# Fitting a helical minibinder to ALMA_0671

A binder for this site faces two kinds of chemistry at once. A helix of the target presents tyrosines and small or aliphatic side chains, while neighboring strands and loops offer charged groups and backbone that can form hydrogen bonds. Covering nonpolar surface is generally favorable, but any polar group stripped of its water needs a new partner.

The target is the UPF0102 protein ALMA_0671 from Alloscardovia, and the sequence used may be one domain of it. All structures and binding effects here come from computation, and none has been measured.

Target sequence: MTTTSTLLPPDSGDDSTRGRAPLRPSSTLGRFGENYACEYLTALGWSVLDRNWYCRFGEIDIVALCPETGEMKVPVLVFIEVKTRTSRAYGDPLDAITPTKCVHLRKAAVSWMAQHHAQTPRLVRFDAIGIIVTRGTVTELTHVRRIGS

Starting binder, a 92-residue minibinder: SLEEEKEELIRIVHESYMLAKQLEKVTGSKEIVKLGQRLINAVREWFKQLKSPKGREEVLEAIKKTIENAKKVKGAEEIIKLLEEARKIVEQ

Predicted structure:
Amino acid sequence: MTTTSTLLPPDSGDDSTRGRAPLRPSSTLGRFGENYACEYLTALGWSVLDRNWYCRFGEIDIVALCPETGEMKVPVLVFIEVKTRTSRAYGDPLDAITPTKCVHLRKAAVSWMAQHHAQTPRLVRFDAIGIIVTRGTVTELTHVRRIGS
Amino acid sequence: SLEEEKEELIRIVHESYMLAKQLEKVTGSKEIVKLGQRLINAVREWFKQLKSPKGREEVLEAIKKTIENAKKVKGAEEIIKLLEEARKIVEQ
């Protein structure tokens, strides 16, 4: 979202050479949702490695490490999209995650791993977290594993 | 699965903890926040122990203590409601 100022970069498609301005910081609601999601993942015992990481393919909201568990024998590197809404009036928050977004997320993840290759586990996964906030309280949190697969 | 069961319980106790942090800003009551963090840690440990009976008892005791302290603080009704929901899940 651009401000009302008259000199902001033009709006255009994400992939064009005269594309939109670089990805913008999350909105206030989006920042709340991302913060909530990070604390939730930490409560699960995951490690948050990065947030709001940018590259030419887009932004990765959260990069996290899901530790070895009794069911999963190795750590999993998880790239996570967070969507936050104040109601379900416009559908499930996760409906906003399109096939195109999944492609961009995968490309961004490859870029992230190239820059962090010494620390990259063997298993990679793409997840989504949808959050509904009503009057300052999270009333729903949905964690979907393996989006776009 | 065991991970899905952990996620269900963590969702509830985590929200109660987040509400406790909001309430602390208004009331200055820090004990619910401290106990909420201890409860989250106990849940994680219980699931690391593959839901051992000892870990279950420790989670139940942590819930009980958090509820007892929350009852002393005005405005903690939703926190208590969430913790009672968590207790029912653990007792199943």

The binder lays its first helix along the site, with some support from its second. Each variant is compared with the template, meaning the best design so far. Replacements always refer to binder residues.

## 1. What does threonine do at position 19?

L19T is predicted to destabilize the complex. The binder's L19, in the first helix, rests against target T137, whereas threonine finds no lasting partner. The shorter, more polar side chain probably cannot cover the same surface. Binder E15 also loses its hydrogen bond to target Y36, and the starting design remains the template.

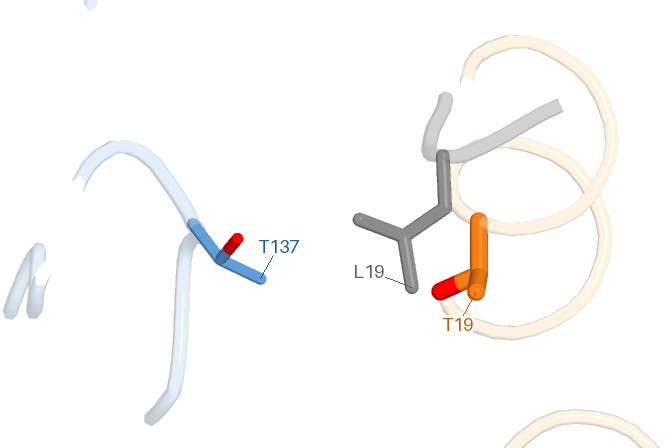
L19T beside target T137, with the old side chain in gray, the new one in orange and target residues in blue. The close-ups each come from a single predicted structure, whose polar contacts are dashed; only those that persist from model to model count as bonds in the text.

## 2. How does valine compare with leucine at position 2?

The complex is predicted to be destabilized by L2V. At the start of the first helix, L2 lies against target E71 and makes a backbone hydrogen bond to it. Valine only grazes E71, and binder L19 loses touch with target T137. Shorter reach may be the cause, so leucine stays.

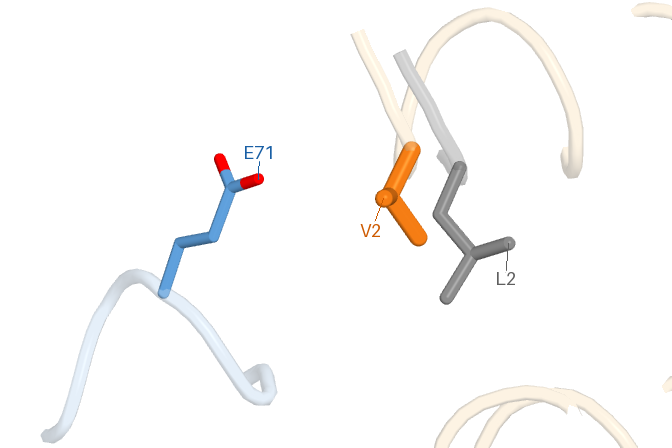
L2V near target E71.

## 3. What happens when one ring replaces another at position 14?

H14F is predicted to stabilize the complex greatly. Midway along the first helix, histidine sits against target Y36, E39 and Y40. Phenylalanine keeps these neighbors and also reaches A43. Its larger ring has no nitrogens needing hydrogen bonds, which plausibly suits a surface lined by tyrosines and alanine.

The gain comes even though binder I10 loses contact with target Y40, R11 with L141, and E15 its hydrogen bond to Y36. This variant becomes the template.

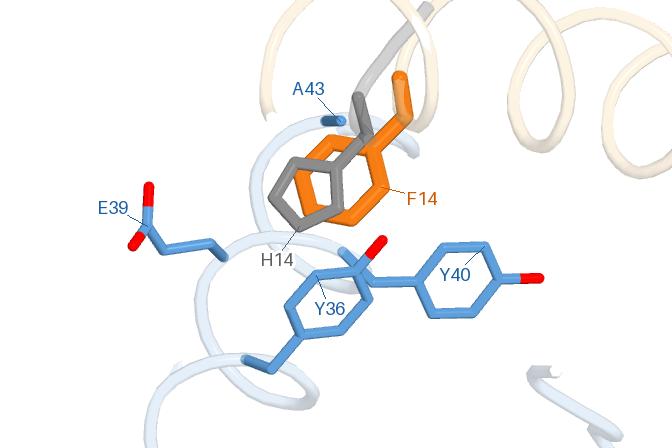
H14F among target Y36, E39, Y40 and A43.

## 4. Does side chain size matter at position 50?

L50V is predicted to leave the stability of the complex about the same. In this binder loop, leucine and valine alike only brush target G70, so there is little to lose. A hydrogen bond appears between binder E3 and target W46 without evident benefit, and the template is unchanged.

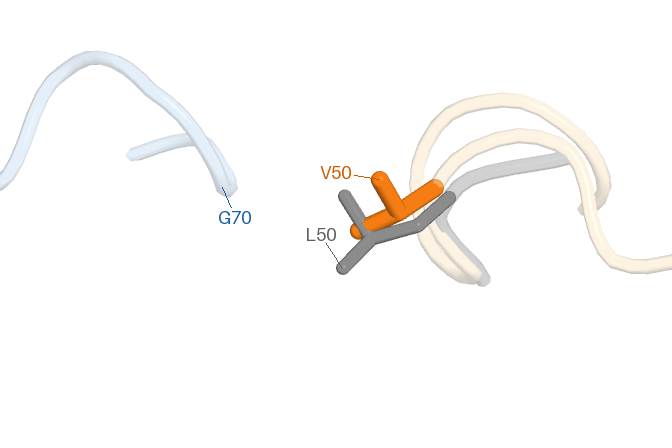
L50V near target G70.

## 5. What does tyrosine do at position 15?

With E15Y, predicted stability hardly moves. The template's glutamate only skims target Y36 and V138. Tyrosine settles against target L141 and hydrogen bonds to its backbone. The new contacts look useful but bring no clear gain, and the replacement is not kept.

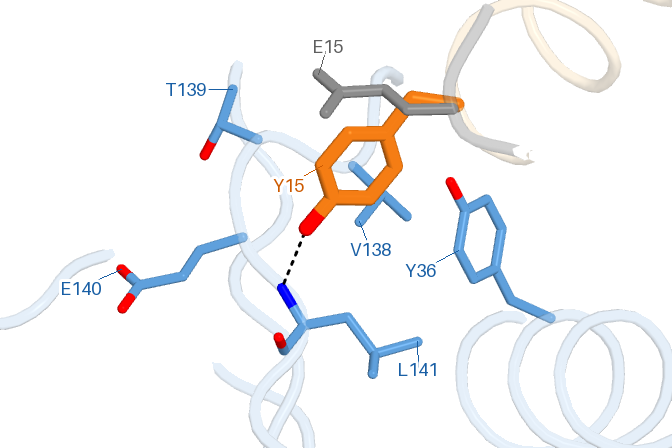
E15Y with target Y36, V138, T139, E140 and L141.

## 6. How does methionine compare with glutamate at position 3?

E3M is predicted to neither stabilize nor destabilize the complex appreciably. In this template, E3 has only marginal contact with target W46, C66, T69, E71 and R145. Methionine lies along R145, perhaps trading one modest interaction for another. Glutamate stays.

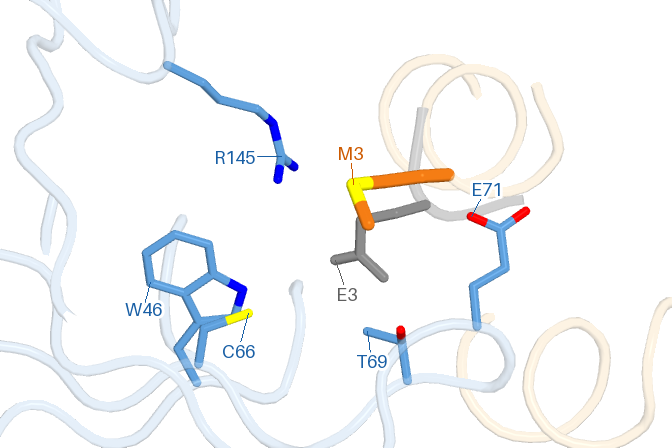
E3M with target W46, C66, T69, E71 and R145.

## 7. What comes of changing positions 2, 4 and 40 together?

L2K/E4Y/I40V is predicted to destabilize the complex severely. K2 gives up leucine's contact with target E71, and Y4 lacks even glutamate's faint contact with target R145. In the second helix, V40 still meets target A43, but binder R44 loses its hydrogen bond to the backbone of target T42.

The loss at position 2 echoes L2V, though no single replacement can be blamed. None is kept.

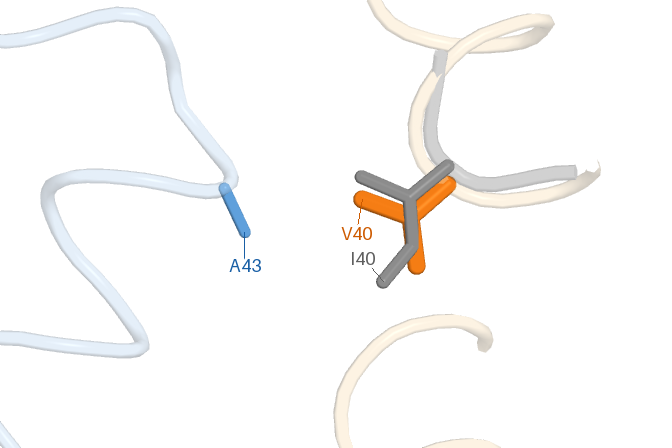
I40V beside target A43.

## 8. What follows from rearranging charges along the first helix?

K6H/R11I/E15R is predicted to stabilize the complex. H6 touches target L44 but gives up lysine's hydrogen bond to its backbone. I11 nestles against target Y40 and L141, which arginine only grazed, and an aliphatic side chain seems well matched to them. R15 engages target T139 and hydrogen bonds to its backbone, where glutamate had only passing contacts.

Elsewhere, binder E3 gains a salt bridge to target R125 and E4 gains one to R145, while binder R44 loses its bond to the T42 backbone. The credit cannot be divided, and all three replacements enter the template.

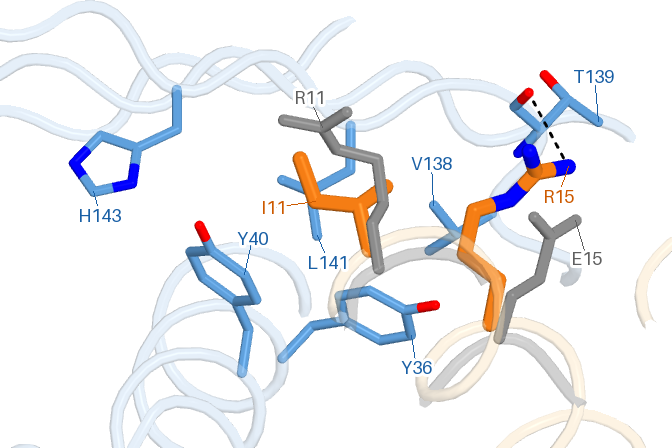
R11I and E15R with target Y36, Y40, V138, T139, L141 and H143.

## 9. How does an acid compare with an amide at position 22?

Q22E is predicted to have little effect on the complex. Late in the first helix, Q22 touches target L7 and hydrogen bonds to the backbone of G136. Glutamate, which lacks the amide's donor group, keeps neither interaction. These peripheral contacts apparently contribute little, and Q22 is retained.

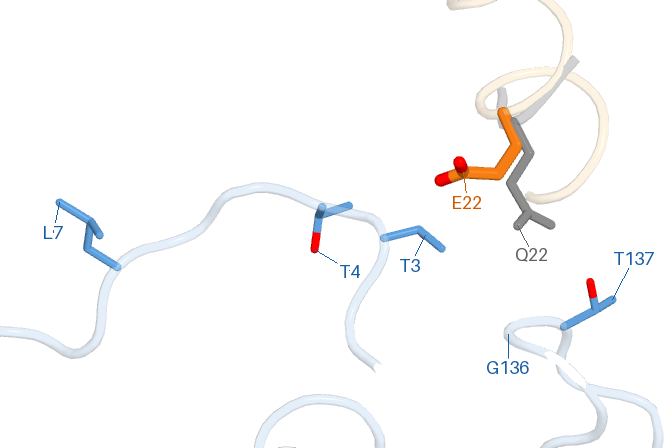
Q22E with target T3, T4, L7, G136 and T137.

## 10. What is the effect of changing positions 6, 7 and 18?

H6Y/E7K/M18L is predicted to destabilize the complex greatly, and the variant cannot be placed reliably on the target, so its contacts are unknown. In the template, H6 meets target L44, and M18 meets Y36 and E39. Binder E7 lies against target L44 and H143 and forms a salt bridge with R145.

Putting a positive lysine beside that arginine is a reasonable suspect, but the other replacements may contribute. The template stands.

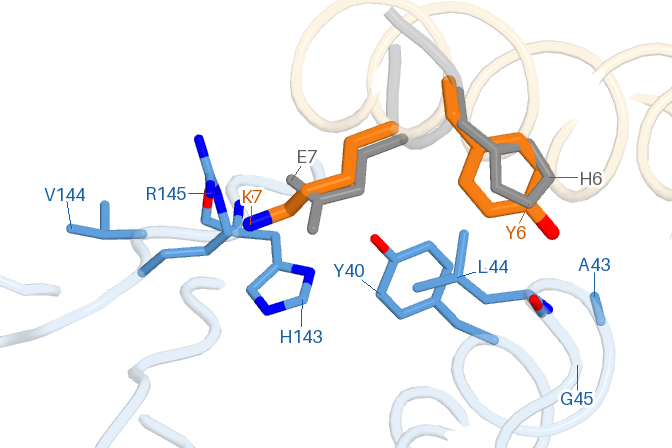
E7K and H6Y, with the variant laid onto the earlier design's pose, near target Y40, A43, L44, G45, H143, V144 and R145.

## 11. What if phenylalanine sits at position 10 instead of 14?

A large destabilization is predicted for I10F/F14L/K25R. F10 keeps target A43 and L44 but loses Y40. L14 keeps Y36 and Y40 but loses E39, A43 and L141, all of which F14 reaches in this template. R25 lacks lysine's slight contact with target T6.

Binder E3, E4 and H6 lose interactions too. The changes are consistent with a poorer fit in the center disturbing the start of the helix, and the variant is set aside.

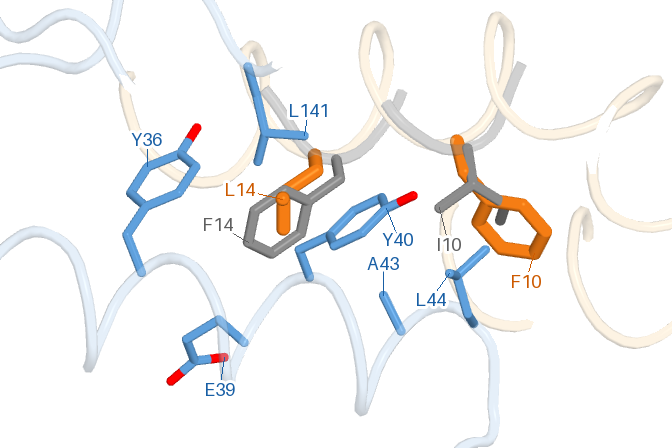
F14L and I10F with target Y36, E39, Y40, A43, L44 and L141.

## 12. What do shorter side chains at 3 and 15 do alongside a ring at 50?

E3D/R15V/L50F is predicted to destabilize the complex. E3 bridges target R125 and R145, whereas the shorter D3 ends up beside target E71, making a backbone hydrogen bond but bringing like charges together. V15 cannot reproduce arginine's bond to the target T139 backbone.

Binder F50 gains contact with target G70, and L2 a backbone bond to E71. These apparently do not offset the losses, which include the salt bridge from binder E4 to target R145. The template is unchanged.

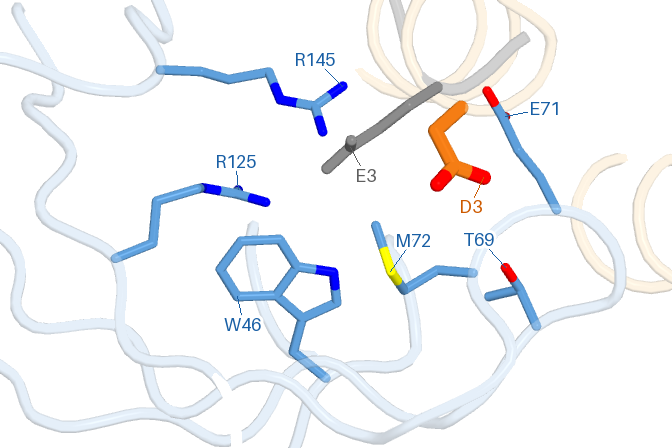
E3D with target W46, T69, E71, M72, R125 and R145.

## 13. How do polar replacements at 1, 11 and 21 fare?

Together, S1D/I11H/K21N is predicted to destabilize the complex strongly. D1 gains a salt bridge to target R145, which serine hardly reached, but N21 loses lysine's salt bridge to target E39. H11 touches target Y40 and L141 as isoleucine did, while binder F14 loses L141.

A polar ring may suit that nonpolar spot poorly, or the missing lysine may matter more. This variant cannot separate the two, and it is not kept.

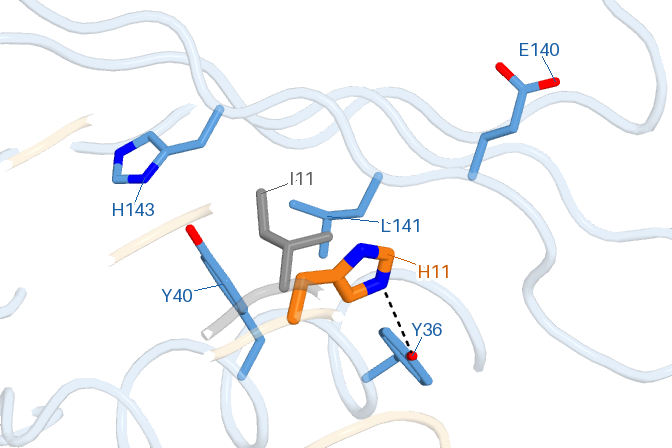
I11H with target Y36, Y40, E140, L141 and H143.

## 14. What happens with new side chains at 2, 19 and 25?

For L2M/L19I/K25N, the predicted stability is essentially unchanged. M2 preserves the contact with target E71. I19 rests against target T137, which leucine only grazes in this template, and binder Q22 gains a hydrogen bond to T137. N25 drops a marginal contact with target T6.

Set beside L2V and L19T, this suggests that positions 2 and 19 accept nonpolar side chains of about leucine's size. The template stays.

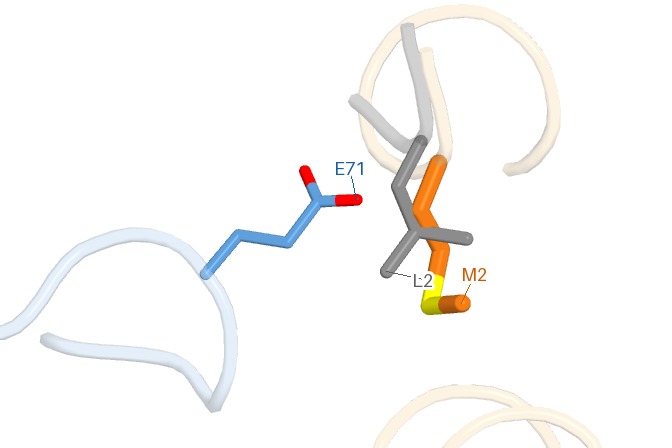
L2M beside target E71.

## 15. What do replacements at 30, 52 and 75 do?

K30P/S52N/G75N is predicted to leave the complex about as stable as before. Position 30 is in the second helix and the others are in loops. None has a persistent target contact before or after, which probably explains the indifference. They are not carried forward.

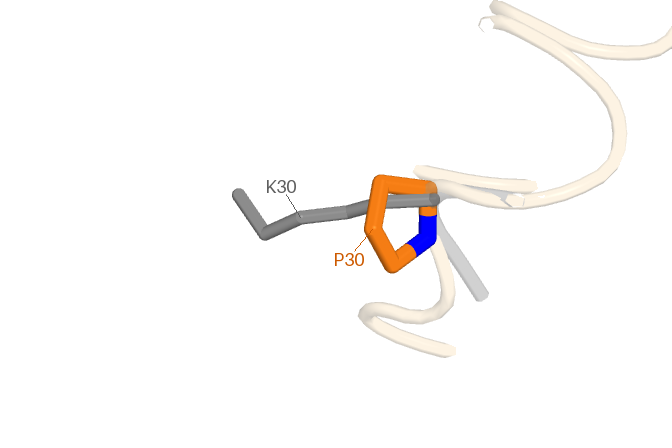
K30P, with no target residue close enough to be drawn.

## 16. What does proline do at position 7?

E7P is predicted to destabilize the complex. Proline loses glutamate's salt bridge to target R145 and its contacts with L44 and H143. Binder E3 and E4 lose salt bridges as well, and H6 leaves target L44, although binder R44 gains a bond to that residue's backbone.

Proline also lacks the backbone NH that a helix uses, so both lost charge and distortion may be involved. E7 stays.

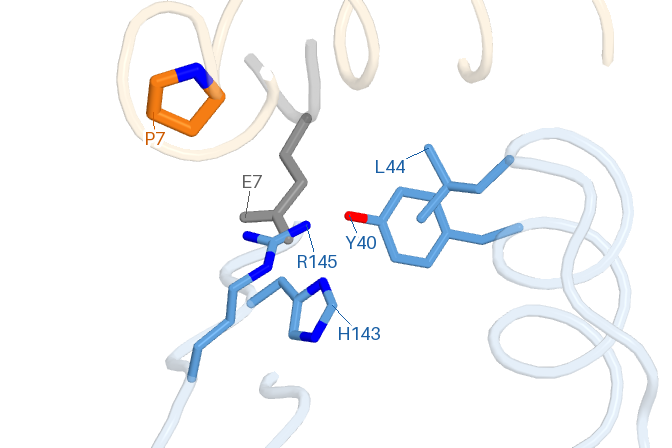
E7P with target Y40, L44, H143 and R145.

## 17. What does proline do at position 3?

The prediction for E3P is a severe destabilization of the complex. The salt bridges to target R125 and R145 vanish, binder L2 leaves target E71, and binder E4 leaves R145.

E3M was tolerated earlier, before E3 formed these bridges. Either the glutamate matters more in this template, or proline disturbs the end of the helix in a way methionine does not. The replacement is dropped.

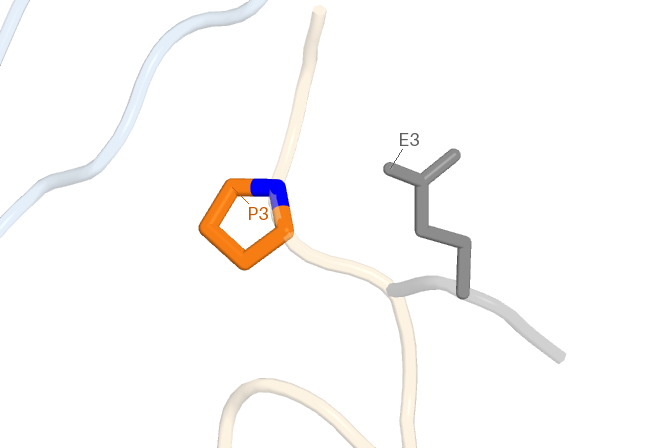
E3P, with the old binder laid onto the new pose and no target residue close enough to be drawn.

## 18. What comes of uncharged replacements at 4, 6 and 44?

E4Q/H6L/R44L is predicted to destabilize the complex. Q4 loses the salt bridge to target R145. The new binder leucines at 6 and 44 both keep contact with target L44, but the one at 44 lacks arginine's hydrogen bond to the backbone of target A43. The lost polar interactions are the likely cost, and the template stands.

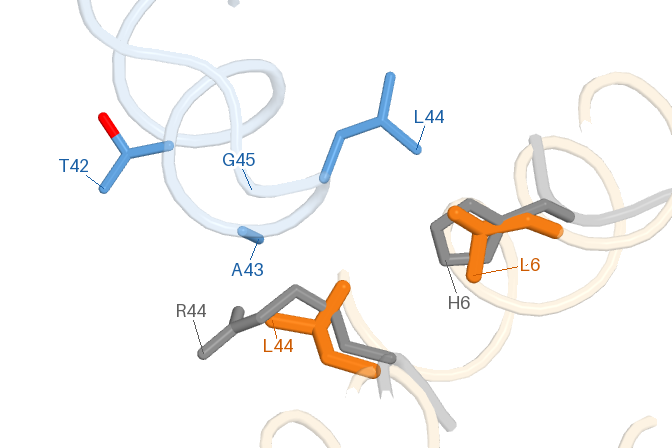
R44L and H6L with target T42, A43, L44 and G45.

## The resulting design

The best design is variant 8, which carries K6H/R11I/H14F/E15R. It is predicted to form a far more stable complex than the starting binder, and its interface is modelled with confidence.

Final sequence: SLEEEHEELIIIVFRSYMLAKQLEKVTGSKEIVKLGQRLINAVREWFKQLKSPKGREEVLEAIKKTIENAKKVKGAEEIIKLLEEARKIVEQ

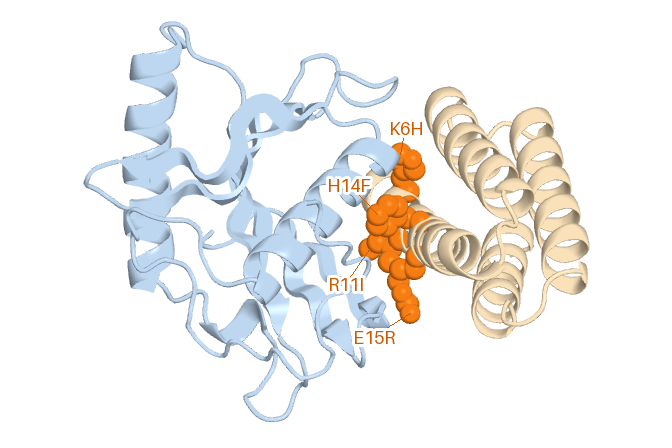
The whole final complex, with the target in pale blue, the binder in pale orange and the side chains that differ from the start as orange spheres.

## What this target wants from a binder

The predictions favor a nonpolar center on the first helix. The clearest evidence is for phenylalanine at binder position 14, against target Y36, E39, Y40, A43 and L141. Isoleucines at 10 and 11 extend that patch, though their support comes only from combined replacements.

At the start of the helix, the predictions favor glutamates at binder positions 3, 4 and 7, facing target R145 and, for E3, R125. Position 2 appears to need the reach of leucine or methionine, and position 19 leucine or isoleucine. Long basic side chains accompany the best design elsewhere: binder K21 pairs with target E39, while R15 and R44 bond to the target backbone. Their individual contributions are not isolated.

The predictions argue against proline at 3 or 7, valine at 2 and threonine at 19. More tentatively, they disfavor a positive charge at 7, a shorter acid at 3, histidine at 11 and moving the central ring from 14 to 10. Extra contacts alone are a poor guide, since several variants gain them with no predicted benefit.